Interviewer: The target is a PIN domain-containing protein from unclassified Nitrosopumilales: MKDKIKRLYDTSALLNLLLNKGSKSISVLSGQAILDLTTYEIGNSIWKLSYLQKKITKTEACTLLDACLKIMSDMKILNIKDAEEYVKELSVDVGQSFYDSAYLTLAKKHNLELVTDDKKLQKTASSCKIKVSTSGK

The starting design is an 87-residue minibinder: NNMNPGERAAQEAVVARRLGELRVALSAYQKHKDDTAGSMTGADRRRLLELAVDAVQAFLRALIAIARLEIGDAERDPDELIHEIFR

Computed backbone of the complex, before any changes:
Amino acid sequence: MKDKIKRLYDTSALLNLLLNKGSKSISVLSGQAILDLTTYEIGNSIWKLSYLQKKITKTEACTLLDACLKIMSDMKILNIKDAEEYVKELSVDVGQSFYDSAYLTLAKKHNLELVTDDKKLQKTASSCKIKVSTSGK
Amino acid sequence: NNMNPGERAAQEAVVARRLGELRVALSAYQKHKDDTAGSMTGADRRRLLELAVDAVQAFLRALIAIARLEIGDAERDPDELIHEIFR
Repeated sequence: MKDKIKRLYDTSALLNLLLNKGSKSISVLSGQAILDLTTYEIGNSIWKLSYLQKKITKTEACTLLDACLKIMSDMKILNIKDAEEYVKELSVDVGQSFYDSAYLTLAKKHNLELVTDDKKLQKTASSCKIKVSTSGK
Repeated sequence: NNMNPGERAAQEAVVARRLGELRVALSAYQKHKDDTAGSMTGADRRRLLELAVDAVQAFLRALIAIARLEIGDAERDPDELIHEIFR
């Protein structure tokens, strides 16, 4: 079976799937897409939990990051190469950040369903005729 | 923050325990990978990853519980709160 990418997950949907479905999320996520940005968002968030907020130790942060990277290694990583101008134009037109506009652009470019639990991003995706759903559907 | 120092220490201990469980799961994954010279079956890889992911879930739930106590709102939507924690 060849890889068939149908869904693009943002960081909110990824975290909510892990929180609500645990190991059942693996089959949902495997073979589907995230952005390279998603990896940076997760890595930076874990770094903030350890370094800035002191809620976990450095060793614990490394352990958690290792687990997250293993999960993401089963996913396809997309980037905005050759679509940068569209991301810029869309961010101006719809009032979303450049980061959120990257998700919209790549979902449209690759004809993917955007899975996000961010309500503003859901509304924007719908107005742009991009298929969108929550992590709970 | 609405927690006294003793309550915070107890909550930090729960988080540490959940991450300790995750470390054990990842060590088992690594041991199996080493024992098979990197040639893990897809089924074994999936089973070992599932254990780690369930430990991640337990950790995320512990963070939600702490966050609810810190803001004094036991009914706060966990889907919104996890996003705020990882912001």

How does it sit?

Designer: These structures and effects are computed, not measured, so real binding may differ. On the binder's helix 1, Leu22 and Leu26 lie against target Thr63 and Ala67. On helix 2, Val53 meets target Ile26 and Ile71, Phe59 meets target Ile56 and Leu64, and Leu60 meets target Leu18 and Leu19. Helix 3 sets Phe86 against target Leu15, Ser45 and Leu49.

Interviewer: What's the likely effect of the binder substitution D79S?

Designer: Likely no real change, so the starting design remains the running best. On helix 3, Asp79 rests against target Asn16 and hydrogen-bonds to Asn20. Serine only grazes them, suggesting those contacts are dispensable.

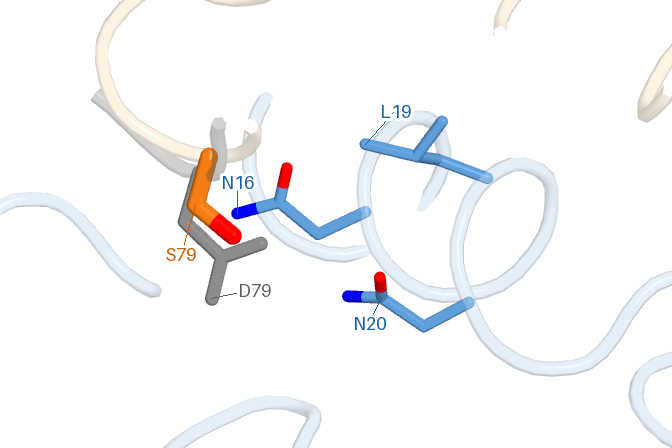
D79S beside target Asn16, Leu19 and Asn20, with the old side chain gray, the new one orange and target residues blue. These views use one predicted model apiece and draw its polar contacts as dashes; only those that persist from model to model count as bonds in the text.

Interviewer: Is the D54N mutant a stronger or weaker binder than the running best?

Designer: Neither; it's predicted to be about on par, and isn't kept. Both side chains hydrogen-bond from helix 2 to target Ser23 and its backbone, so the charge seems unnecessary.

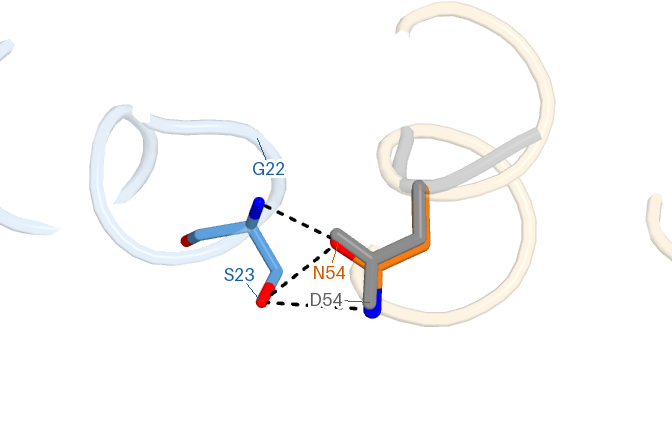
D54N beside target Gly22 and Ser23.

Interviewer: How would R61Q, A74P and P78G together change engagement with the target?

Designer: They're predicted to strengthen it, and this becomes the running best. The contacts don't explain why: positions 61 and 78, on helices 2 and 3, only brush target Leu19 before and after, while loop position 74 makes no lasting contact. No single substitution can be credited.

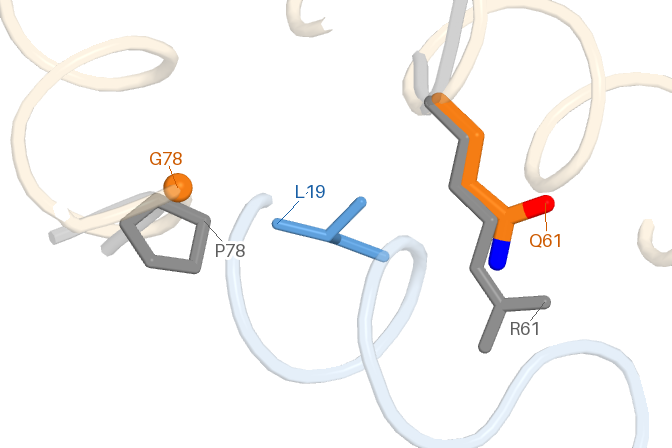
R61Q and P78G near target Leu19.

Interviewer: What's the likely effect of R23V, E70P and F86I?

Designer: Likely a large loss in binding. Position 23 on helix 1 still skims target Thr63. Pro70 gains contact with target Leu49, though proline may strain helix 2. Ile86 meets target Thr11 and Ser12 instead of the ring's former partners, and the binder shifts. Any of the three could be responsible.

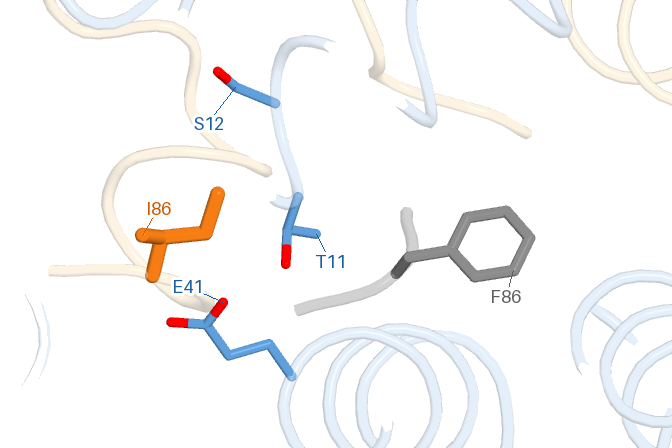
F86I near target Thr11, Ser12 and Glu41, with the old binder overlaid on the new pose.

Interviewer: Is the mutant with R46Q, F59Y and E75D stronger or weaker?

Designer: Much weaker, by prediction. On helix 2, Gln46 largely gives up arginine's contact with target Ile26, and Tyr59 leaves target Leu64, only grazing Ile56 and Glu60. Loop position 75 has no stable contact either way. Lost packing may be the cause, but the effects can't be separated.

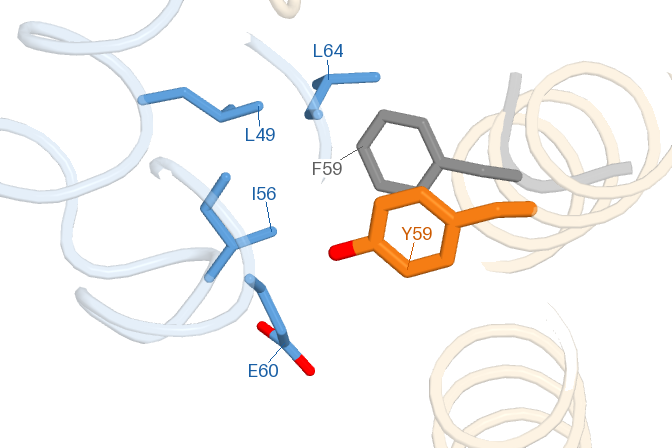
F59Y with target Leu49, Ile56, Glu60 and Leu64.

Interviewer: How would I85R change engagement?

Designer: It's expected to weaken it sharply. Ile85, on helix 3, hardly reaches target Leu49. Arginine presses against both that leucine and target Lys55, bringing two positive charges together, which may contribute to the loss.

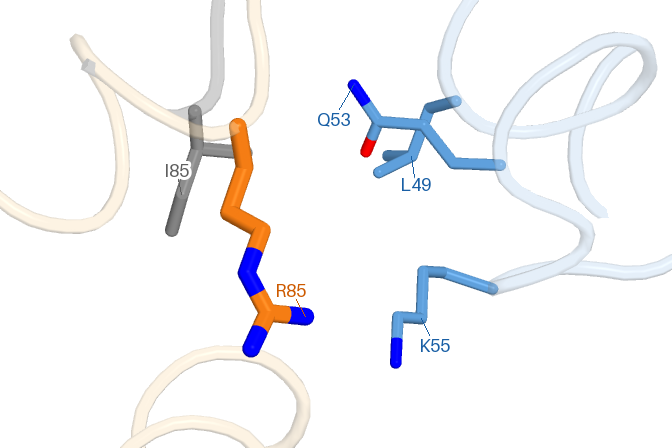
I85R beside target Leu49, Gln53 and Lys55.

Interviewer: What's the likely effect of I85P?

Designer: Likely a large loss in binding, despite new packing against target Lys48, Leu49 and Gln53. Binder Asp79 also loses its contacts. Proline lacks the backbone hydrogen that a helix needs and may distort helix 3. Both replacements touch more of the target than isoleucine does, yet fare worse.

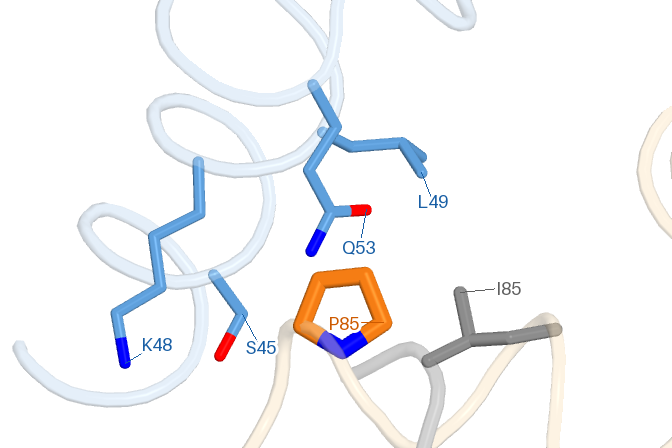
I85P beside target Ser45, Lys48, Leu49 and Gln53.

Interviewer: Is E50Y stronger or weaker than the running best?

Designer: Weaker, in the prediction. Tyrosine lies against target Ser23 and Ile26 as glutamate does, but the binder moves, and its helix 2 neighbors Leu49 and Val53 lose target Ile26. The bulky ring may displace them.

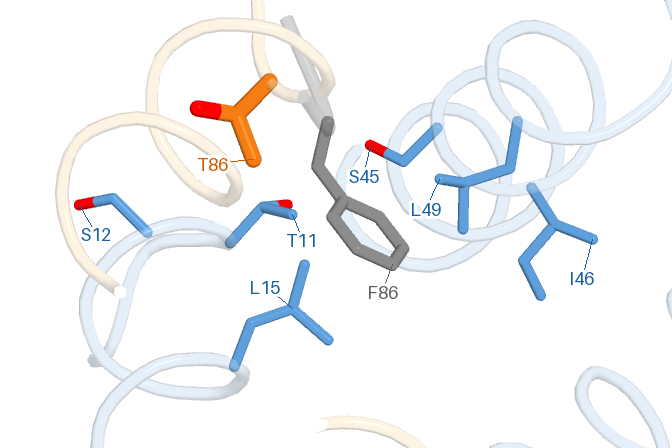
F86T with target Thr11, Leu15, Ser45 and Leu49.

Interviewer: And how would F86T, which comes just before E50Y in the series, change engagement?

Designer: It's predicted to weaken it greatly against the same running best. Threonine reaches only target Thr11, giving up the ring's packing and the backbone hydrogen bond to target Ser45. It's probably too small and polar to replace phenylalanine.

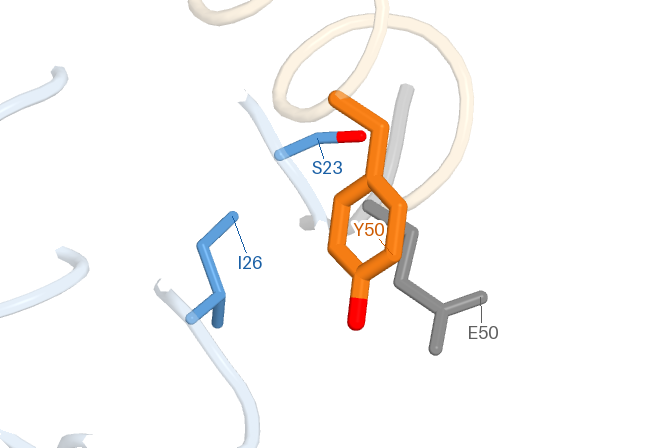
E50Y beside target Ser23 and Ile26.

Interviewer: What's the likely effect of F86Y?

Designer: Likely a large loss in binding. Tyrosine keeps target Leu15 and the bond to Ser45, and adds one to the backbone of Ser12, but trades target Leu49 for Thr11 and Ser12. The site seems to favor phenylalanine's particular shape and nonpolar tip.

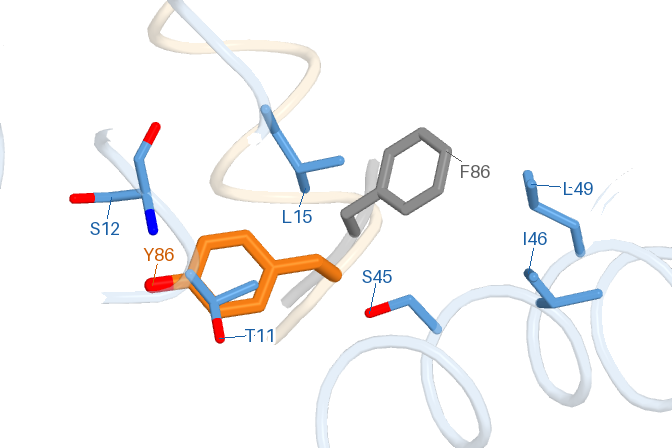
F86Y with target Thr11, Ser12, Leu15, Ser45 and Leu49.

Interviewer: Is the I64V mutant stronger or weaker?

Designer: Predicted stronger, and it becomes the running best. The shorter side chain on helix 2 eases off target Leu19. Elsewhere, binder Val56 gains target Ala67, binder Glu70 hydrogen-bonds to target Gln53, and binder His83 meets target Ser12. Removing one carbon may let the helices settle better.

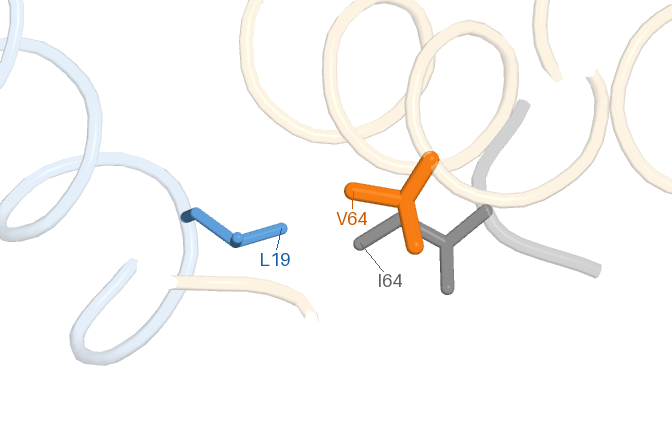
I64V beside target Leu19.

Interviewer: How would F59Y alone change engagement now?

Designer: It's expected to weaken it greatly. Phe59 now nestles among target Ile46, Leu49 and Leu64. Tyrosine keeps only the last, and the binder shifts, plausibly because a hydroxyl is costly to bury among hydrocarbon side chains.

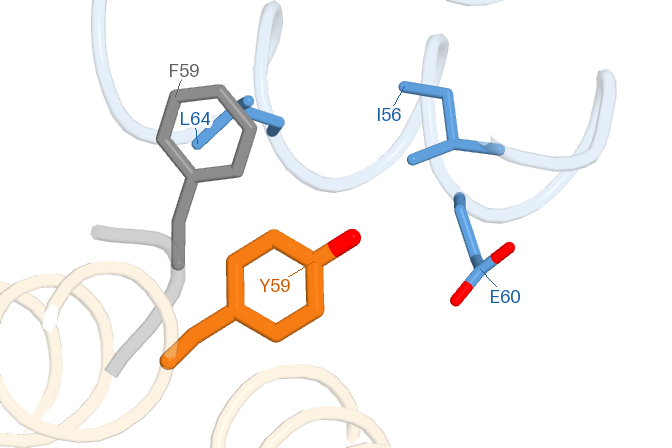
F59Y near target Ile56, Glu60 and Leu64, with the old binder overlaid on the new pose.

Interviewer: What's the likely effect of D79P?

Designer: Likely no real change, so it isn't kept. Proline retains a backbone hydrogen bond to target Asn16 but loses the packing there and the bond to Asn20. As with serine, aspartate's side chain seems little missed.

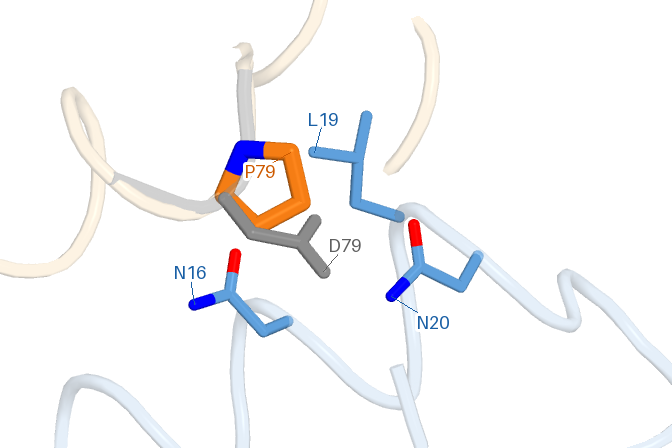
D79P beside target Asn16, Leu19 and Asn20.

Interviewer: Is the mutant with L19F, Y29W and F86T stronger or weaker?

Designer: Predicted much weaker. The binder shifts, and on helix 1, position 19 trades target Lys55 for Thr59, Glu60 and Thr63. Trp29 meets target Lys70, losing tyrosine's packing and its hydrogen bond to target Asp66. Thr86 keeps only target Thr11. F86T does badly alone in the earlier design, so the other two can't be judged.

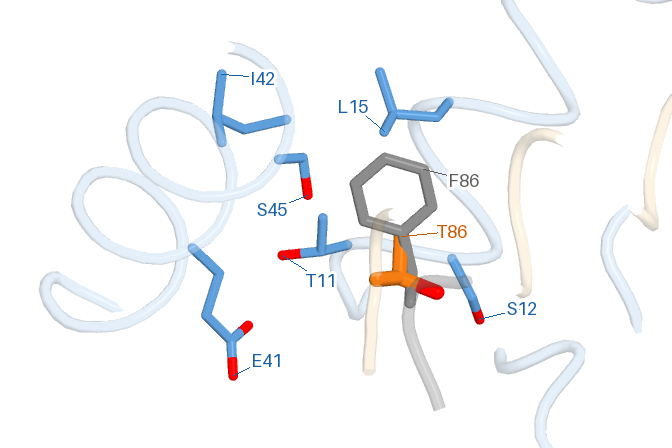
F86T with target Thr11, Leu15, Glu41 and Ser45.

Interviewer: How would L60F change engagement?

Designer: It weakens the modelled engagement. Leu60, on helix 2, sits against target Leu15 and Leu19. Phenylalanine exchanges the latter for target Leu18, and binder His83 loses target Ser12. The patch is hydrophobic, but leucine's shape apparently fits better.

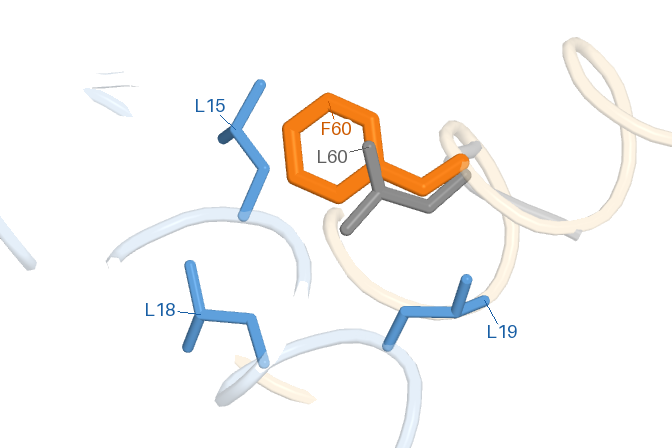
L60F beside target Leu15, Leu18 and Leu19.

Interviewer: What's the likely effect of R87A?

Designer: Likely no real change, and it isn't carried forward. The binder's terminal arginine forms a salt bridge with target Glu41, whereas alanine makes no lasting contact. A bridge at a potentially mobile chain end may add little.

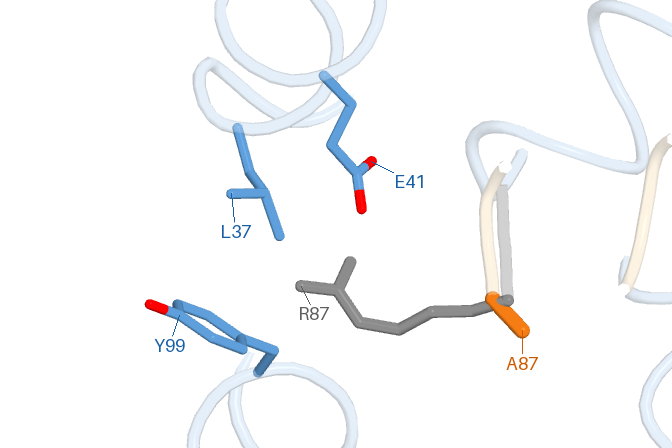
R87A with target Leu37, Glu41 and Tyr99.

Interviewer: Is L26T stronger or weaker than the running best?

Designer: Neither; it's predicted about level, so leucine stays. On helix 1, Leu26 touches target Glu60, Thr63 and Leu64, while threonine keeps only Thr63. A new hydrogen bond from binder Gln30 to that residue may compensate.

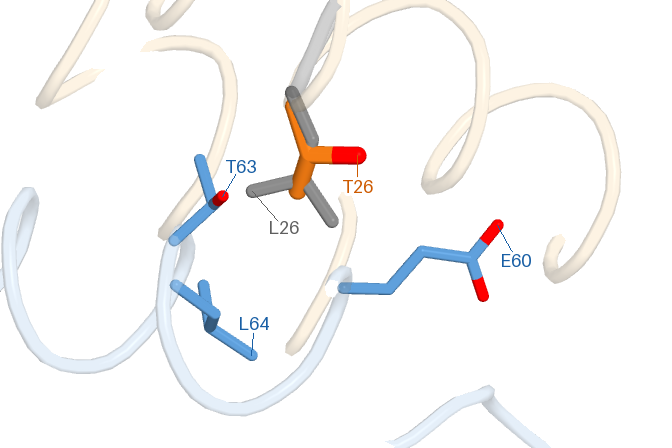
L26T beside target Glu60, Thr63 and Leu64.

Interviewer: Which design is best overall?

Designer: The one carrying R61Q, I64V, A74P and P78G: NNMNPGERAAQEAVVARRLGELRVALSAYQKHKDDTAGSMTGADRRRLLELAVDAVQAFLQALVAIARLEIGDPERDGDELIHEIFR

It's predicted to bind far better than the start, with a confidently modelled interface.

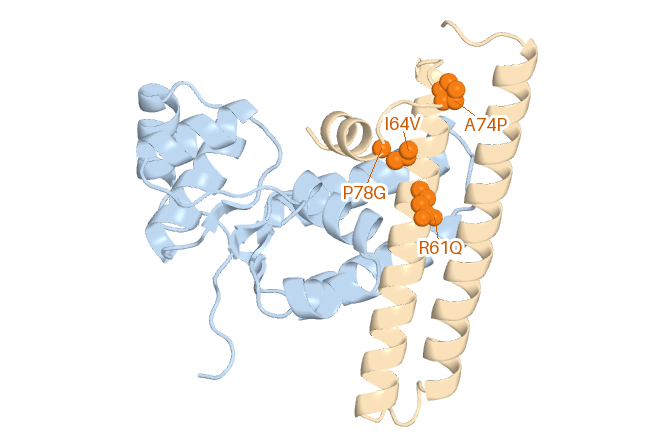
The final complex, with the target pale blue, the binder pale orange and side chains that differ from the start as orange spheres.

Interviewer: What does this target want from a binder?

Designer: The predictions favor closely fitted nonpolar side chains: Phe86 against target Thr11, Leu15, Glu41 and Ser45; Phe59 among target Ile46, Leu49 and Leu64; and Leu60, with the small Val64 nearby, beside target Leu19. Binder Val53 and Val56 extend the packing to target Ile71, though neither is varied. The polar side chains of binder Asp79 and Arg87, and the charge at 54, look optional.

On the binder, the predictions favor avoiding tyrosine at 50, 59 or 86, threonine at 86, phenylalanine at 60, and arginine or proline at 85. Fit appears to matter more than added bulk or extra contacts.